Reading a minibinder interface on a LytTr domain protein

The starting design is a helical minibinder of 86 residues that lays its fourth helix against a LytTr DNA-binding domain-containing protein from Prevotella, with further contacts from helices 1 and 3.

Target sequence: MAPLLQPRLVLKGHEEIFFIDLNKVLYFLADDHYAHVYYASGYHCMVPYGLSKIETLLQEMDDDTSFMLRLSRKYIININKLQRISTVKAAIVLLDDVGNAVTLPVSKAALRENIDVLSGL

Starting binder sequence: MSIPEIREAIEKVFKKYRKRLKKMGNKKVLRLFIEFHKKVIGMTDLEELKETYREYKKEVRKEGLKEGFRGLRDLFLLAKRVILKL

Co-folded model of the target and the binder:
Amino acid sequence: MAPLLQPRLVLKGHEEIFFIDLNKVLYFLADDHYAHVYYASGYHCMVPYGLSKIETLLQEMDDDTSFMLRLSRKYIININKLQRISTVKAAIVLLDDVGNAVTLPVSKAALRENIDVLSGL
Amino acid sequence: MSIPEIREAIEKVFKKYRKRLKKMGNKKVLRLFIEFHKKVIGMTDLEELKETYREYKKEVRKEGLKEGFRGLRDLFLLAKRVILKL
Repeated sequence: MAPLLQPRLVLKGHEEIFFIDLNKVLYFLADDHYAHVYYASGYHCMVPYGLSKIETLLQEMDDDTSFMLRLSRKYIININKLQRISTVKAAIVLLDDVGNAVTLPVSKAALRENIDVLSGL
Repeated sequence: MSIPEIREAIEKVFKKYRKRLKKMGNKKVLRLFIEFHKKVIGMTDLEELKETYREYKKEVRKEGLKEGFRGLRDLFLLAKRVILKL
């Protein structure tokens, strides 16, 4: 019996290799050619890959990574941790591992673009 | 959200991406997307859905069109929700 499939994204940087357990990620935030990786544990690191490349790598994985949704140019979010969407306030709320709220500003356009899929979850 | 409401969302997402893919002019991705939609709207087995998504994802990736992949993902997420509620 194989253990639980834990989709792991492997990113090779110049001096480091990052092993990212996607189920533990809260969201990715774009920073030019880098991305911030915010974990549900509160841990944070930067990787030398922009979100467009990360999105491509997620697409190339055999694992089901559909829960990592490119919400906008700024974010890839873990929809399994999504607690709230507010189009009026132009924000989403994600919950970390202990129930703390993490509020992210998201344009109304990005929310409208994704609302049909997000509301069906 | 009820199964009929989720199926309505599937059709809205399908029509949105079909229109976009048609404008982009990639006939292969458009055909794959239409075929995927047809296969998943009647599907009741989660492992079959996952296998079908994996197959179509590979074919769309060969064309390099991110919009095609995003359309497949949105339909997959919603179709999965239907199956889980059956």

On helix 4, the binder's Leu77 and Leu78 cover a patch that includes target Ile79, Val117 and Gly120, while its Arg73 rests on target Ser66 and Leu69. Around them, binder lysines and arginines form salt bridges with target Glu55, Asp64, Glu113 and Asp116. All structures and binding effects here are computed rather than measured, so they may be mistaken.

Each step alters the baseline, meaning the best design so far, and its changes carry forward only if they improve on it.

Step 1. Problem: If the M1P and A9K variant were made, would it lose grip on the target? Solution: No, its grip is predicted to tighten, and it becomes the baseline. At the binder's tip, proline touches target Gly120 just as methionine does. On helix 1, Ala9 only grazes target Asp116, whereas the longer lysine hydrogen-bonds to Ser119 and lies against Gly120. That reach may help, though the changes are tested together.

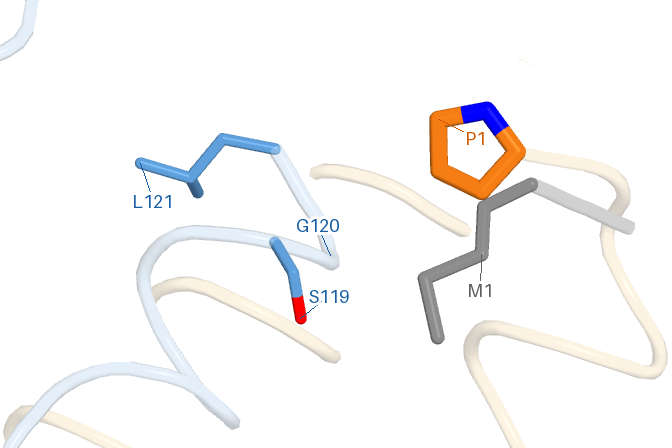
M1P near target Ser119, Gly120 and Leu121, with the old side chain gray, the new one orange and target residues blue. These views use one predicted model apiece and draw its polar contacts as dashes; the discussion ignores those that don't recur across predictions.

Step 2. Problem: If we swap in K12R and F76Y, does the binder hold the target any differently? Solution: Yes, it is predicted to hold better, and both changes join the baseline. Arg12 on helix 1 preserves the salt bridge with target Asp116. Tyr76 on helix 4 keeps a ring against target Asp64 and Ser66, and adds a hydrogen bond to Asp64, a natural partner for its hydroxyl. Either change could be responsible.

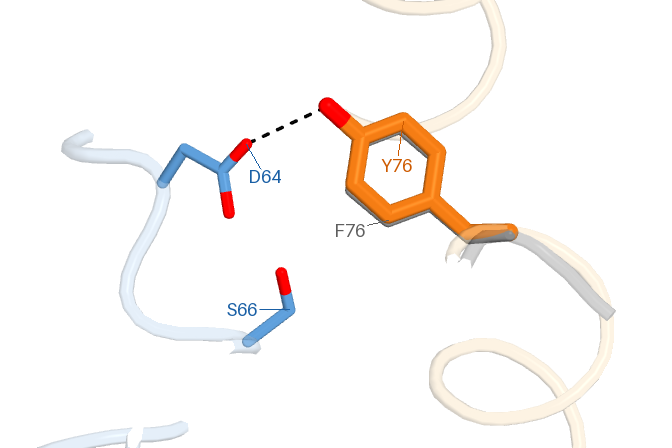
F76Y beside target Asp64 and Ser66.

Step 3. Problem: Should I prioritize K66H with R70A when choosing which binders to make? Solution: No, predicted binding falls. On helix 4, Lys66 hydrogen-bonds to target Ser52 and Thr56, but histidine merely brushes Glu55. Replacing binder Arg70 with alanine removes a positive charge near the target's own Arg70, yet also removes a salt bridge with target Glu55. The lost polar contacts seem to outweigh any relief from repulsion.

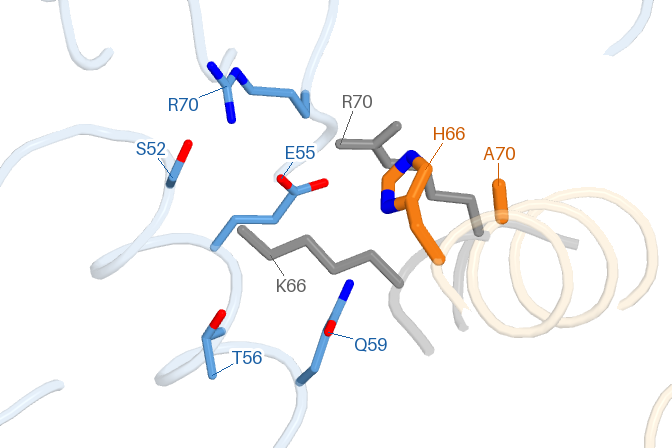
K66H and R70A with target Ser52, Glu55, Thr56 and Arg70.

Step 4. Problem: Would an R73W variant lose grip on the target? Solution: Yes, its modelled grip loosens greatly. Arg73 on helix 4 lies against target Ser66 and Leu69, while tryptophan meets Gln59, Thr65 and Ser66. The whole binder shifts, and its Lys9 loses the hydrogen bond to target Ser119. The rigid double ring probably cannot fit where the flexible arginine does.

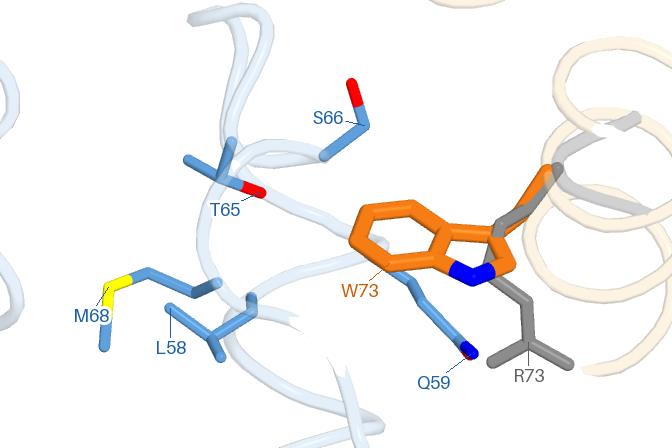
R73W near target Gln59, Thr65 and Ser66, with the old binder laid onto the new pose.

Step 5. Problem: Does swapping in L77K alter the binder's hold? Solution: Yes, the predicted hold is far weaker. Leu77 on helix 4 nestles against target Ser66, Ile79 and Val117. Lysine keeps the first two contacts but loses Val117. The likely cost is placing a charge on a greasy patch, where it gives up water without gaining an acidic partner.

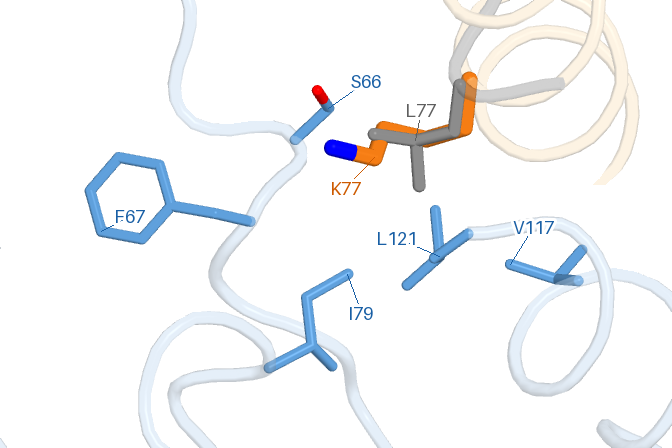
L77K among target Ser66, Ile79 and Val117.

Step 6. Problem: Should R12F with R61E be a priority to make? Solution: No, computed binding drops sharply. Phe12 on helix 1 still touches target Asp116 but cannot form arginine's salt bridge. On helix 3, Arg61 bonds to the backbone of target Glu60 and pairs with Asp62, whereas glutamate just rests on Gln59. Both changes remove positive charge facing acidic residues, a plausible cause, but their shares cannot be separated.

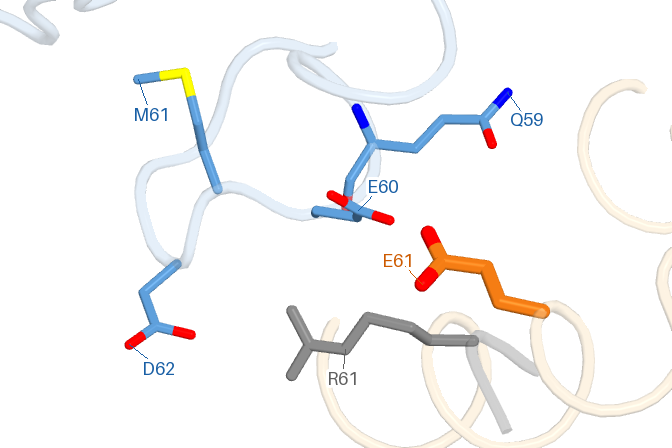
R61E beside target Gln59, Glu60 and Asp62.

Step 7. Problem: If R12H were made alone, would the binder lose grip? Solution: Yes, its grip is expected to loosen. Histidine on helix 1 stays against target Asp116, but offers a hydrogen bond in place of the salt bridge. Being shorter than arginine and mostly uncharged, it is probably a poorer partner for this carboxylate.

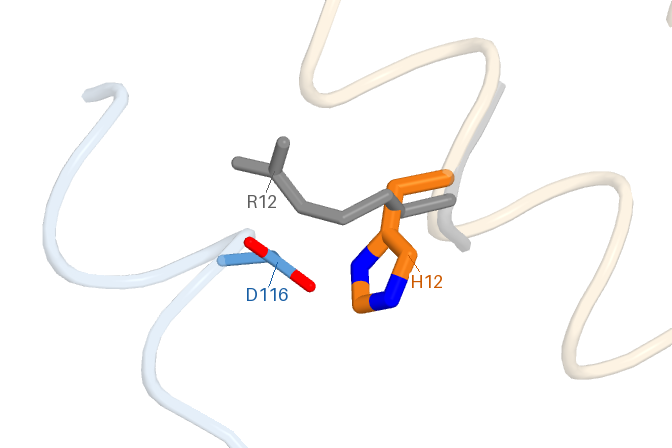
R12H beside target Asp116.

Step 8. Problem: If we swap in K9H and R70Y, does the binder hold on any differently? Solution: Not really; the predicted hold is about the same, so the baseline stays. His9 on helix 1 hydrogen-bonds to target Asp116 instead of Ser119. Tyr70 on helix 4 trades the salt bridge with target Glu55 for a hydrogen bond and packing, and brings no charge near target Arg70. Both exchanges may be neutral, or one may offset the other.

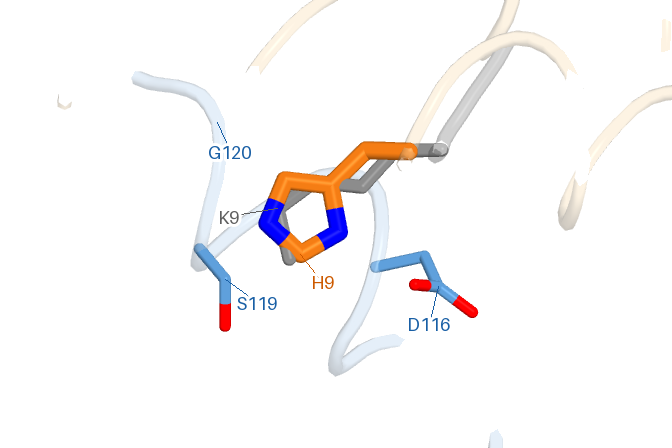
K9H with target Asp116, Ser119 and Gly120.

Step 9. Problem: Does Y76K with L78S deserve priority? Solution: No, predicted binding falls a long way. On helix 4, Lys76 gains a salt bridge with target Asp64 and a hydrogen bond to Ser66, but gives up the ring's packing. Nearby, binder Leu78 covers target Val117 and Gly120, while the small, polar serine scarcely reaches Val117. The new polar bonds apparently cannot repay the packing lost across the pair.

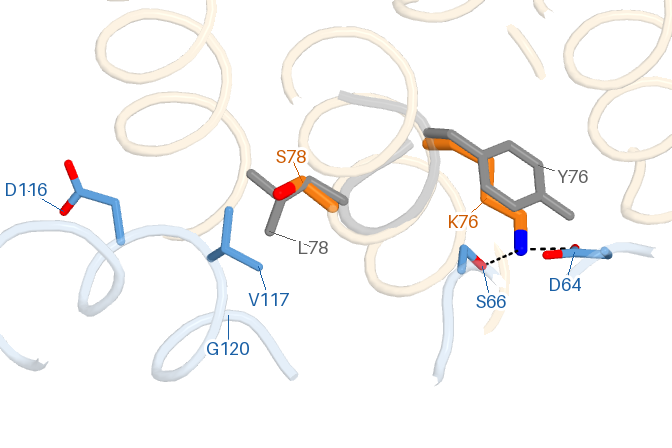
Y76K and L78S with target Asp64, Ser66, Val117 and Gly120.

Step 10. Problem: Would a variant carrying Y53V and R54I lose grip? Solution: Yes, its computed grip slackens. On helix 3, Tyr53 leans on target Ser66, and binder Arg54 lightly touches target Asp62. Neither valine nor isoleucine keeps a lasting contact, which suggests that these short, branched side chains cannot span the gap to the target's loop.

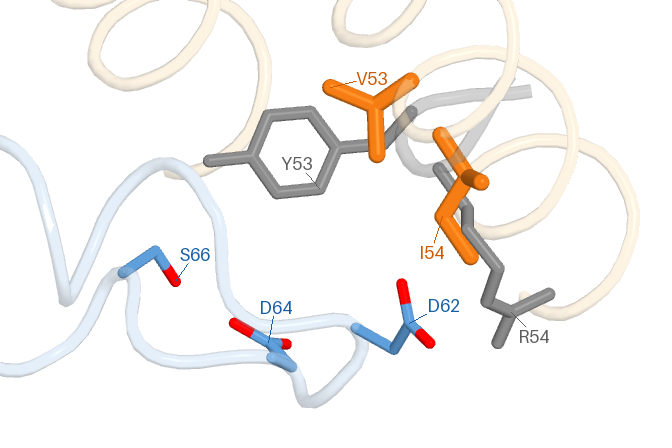
Y53V and R54I near target Asp62, Asp64 and Ser66.

Step 11. Problem: With Y53F and R54Y swapped in, is the hold any different? Solution: Yes, the binder is predicted to hold less well. Its Phe53 still meets target Ser66, and its Tyr54 skims target Asp62 much as arginine does, so the contacts do not explain the result. Losing a hydroxyl, or a positive charge near an acidic loop, might matter.

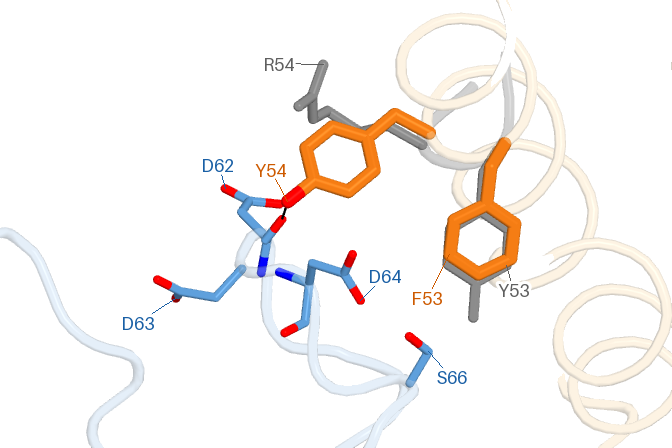
Y53F and R54Y beside target Asp62, Asp63, Asp64 and Ser66.

Step 12. Problem: Should I put R73Y among the first binders to make? Solution: No, expected binding is much lower. Tyrosine on helix 4 keeps arginine's contacts with target Ser66 and Leu69 and even adds a hydrogen bond to the Ser66 backbone, so local contacts give no clear reason. The missing charge may count, as may the bonds to the target backbone that binder Lys57 and Lys66 lose.

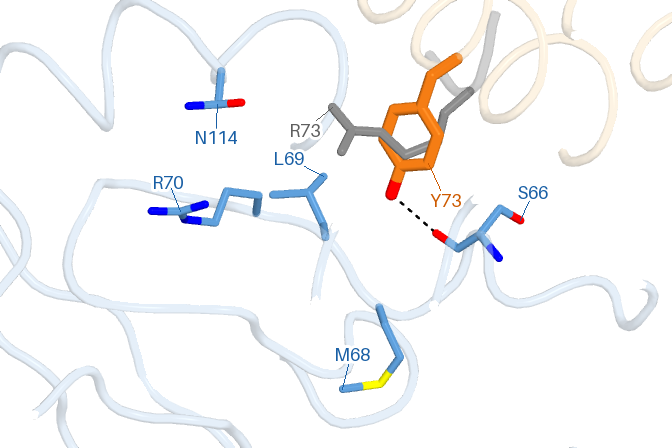
R73Y near target Ser66, Leu69 and Arg70.

Step 13. Problem: If the K58R variant were made, would its grip loosen? Solution: No, its predicted grip tightens, and it becomes the baseline. Lys58 on helix 3 hardly reaches target Asp62, while arginine forms a salt bridge with it. The charge is unchanged, so the gain probably comes from arginine's longer reach and broad guanidinium group, which pairs well with a carboxylate.

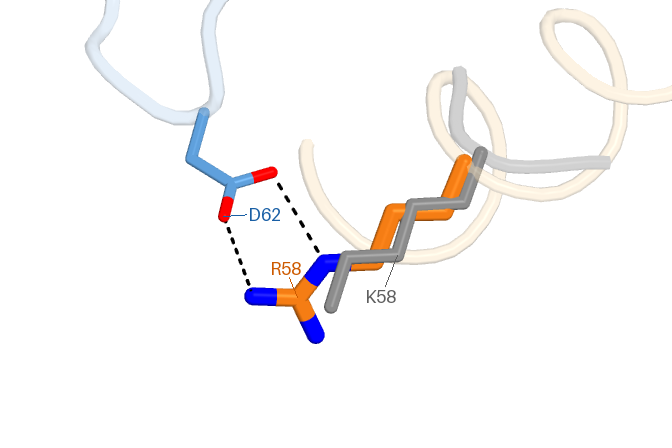
K58R beside target Asp62.

Step 14. Problem: If we swap in F69M, does the binder hold the target differently? Solution: Yes, its modelled hold weakens. Phenylalanine and methionine both lie against target Gln59 from helix 4, but a flexible chain may cover the glutamine less well than a flat ring. Elsewhere, binder Arg58 loses its salt bridge with target Asp62.

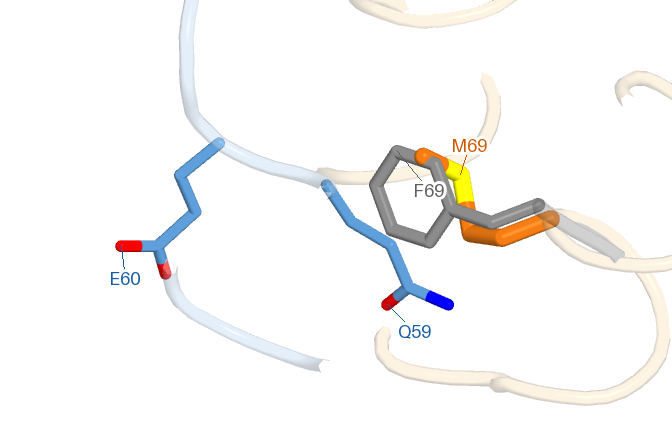
F69M beside target Gln59 and Glu60.

Step 15. Problem: Is F69L worth prioritizing? Solution: No, predicted binding declines. Leucine also keeps the contact with target Gln59, while binder Tyr53 and Lys66 lose some packing, as they do with methionine. Two hydrophobic replacements now fall short, suggesting that the aromatic ring's shape matters beyond its greasiness.

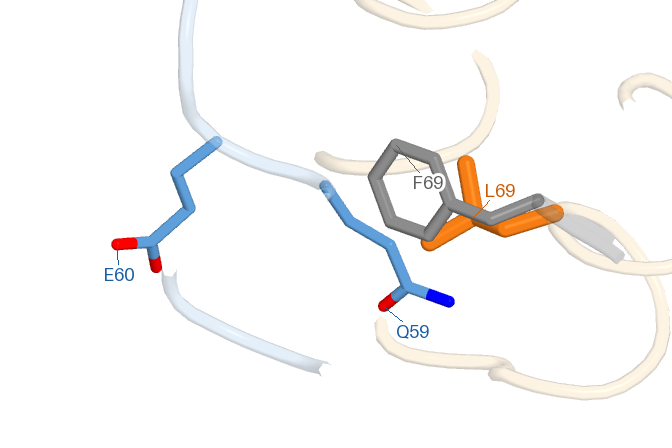
F69L beside target Gln59 and Glu60.

Step 16. Problem: Would the binder lose grip with R73D? Solution: Yes, its grip is predicted to loosen severely. The short aspartate on helix 4 leaves target Ser66 and Leu69 and only grazes Gln59. It also brings negative charge toward a largely acidic surface. Together with tryptophan and tyrosine, it suggests that this position needs arginine's combination of length, flexibility and positive charge.

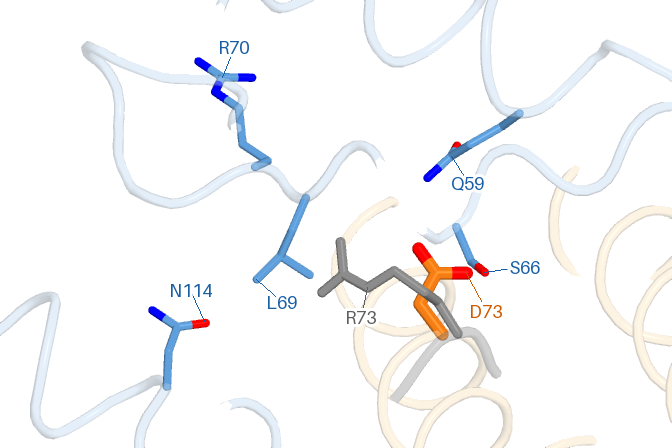
R73D with target Gln59, Ser66 and Leu69.

Step 17. Problem: Do L77M and L78F together make any difference to the hold? Solution: Yes, the computed hold is far poorer. On helix 4, Met77 exchanges target Val117 for Leu121, and binder Phe78 adds target Asp116 to leucine's contacts. Meanwhile, binder Pro1 and Lys9 lose packing on that same stretch of target. The new side chains may crowd their neighbors away, though neither can be blamed alone.

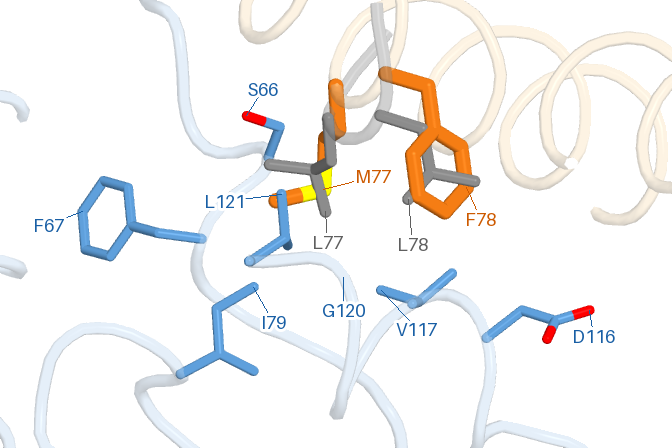
L77M and L78F among target Ile79, Asp116, Val117, Gly120 and Leu121.

Step 18. Problem: Should I prioritize R61H? Solution: No, binding is expected to fall. Arg61 on helix 3 hydrogen-bonds to the backbone of target Glu60, whereas histidine bonds to its side chain. Binder Lys66 also loses its bond to target Thr56. As with glutamate at this position, giving up the backbone bond and the positive charge is a plausible cost.

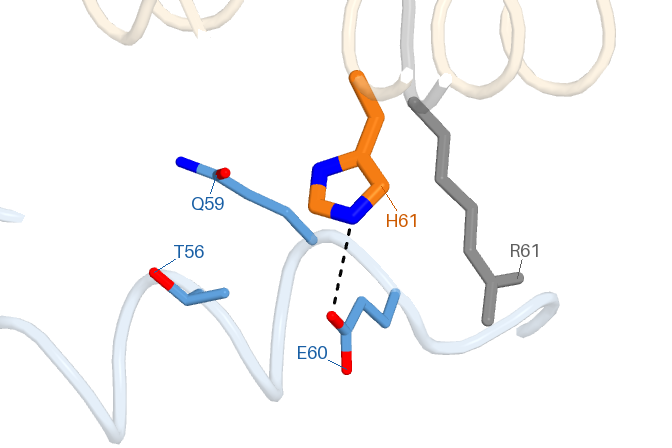
R61H near target Thr56, Gln59 and Glu60.

Step 19. Problem: If the K9V variant were made, would it lose grip? Solution: Yes, its predicted grip is much looser. Lys9 on helix 1 stretches across target Asp116, Ser119 and Gly120 and hydrogen-bonds to Ser119, while valine touches only Asp116. Reach and hydrogen bonding seem to matter here, which also fits the alanine of step 1 and the histidine of step 8.

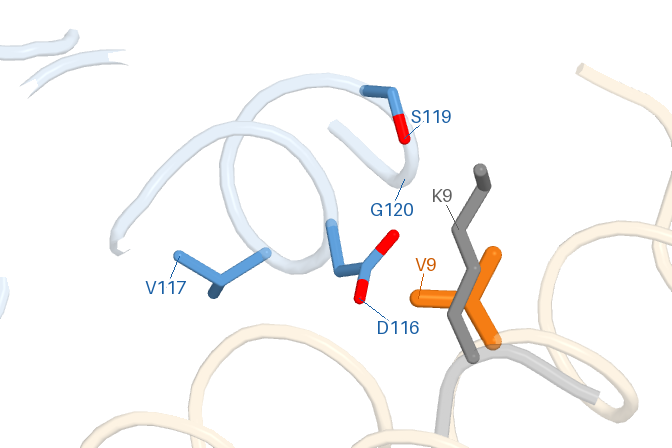
K9V with target Asp116, Ser119 and Gly120.

The best design of the series is the baseline from step 13, carrying M1P, A9K, K12R, K58R and F76Y. It is predicted to bind far better than the start, and its interface is modelled with confidence.

Final binder sequence: PSIPEIREKIERVFKKYRKRLKKMGNKKVLRLFIEFHKKVIGMTDLEELKETYREYKREVRKEGLKEGFRGLRDLYLLAKRVILKL

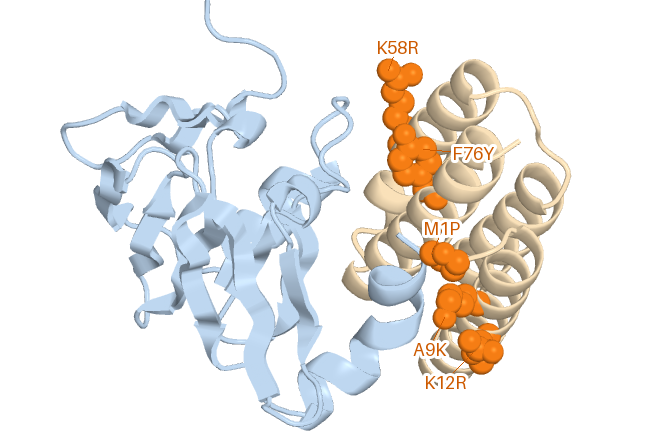
The final complex, with the target pale blue, the binder pale orange and side chains that differ from the start as orange spheres.

The predictions favor a binder whose helix 4 fits closely: leucines at 77 and 78 over the patch around target Val117, Phe69 against target Gln59, and Arg73 along target Ser66 and Leu69. Binder Tyr76 appears to suit target Asp64 by offering both a ring and a hydrogen bond, although positions 76 and 78 are tested only in paired changes.

Around that center, they favor long, positive side chains. On the binder, Lys9 reaches target Ser119, Arg12 pairs with target Asp116, Arg58 pairs with target Asp62, and Arg61 bonds to the backbone of target Glu60. They argue against a charge at binder position 77, replacing the leucine pair with methionine and phenylalanine, an aromatic ring or an acid at 73, a nonaromatic side chain at 69, a short nonpolar one at 9, and removing the arginines that face this target's acidic residues.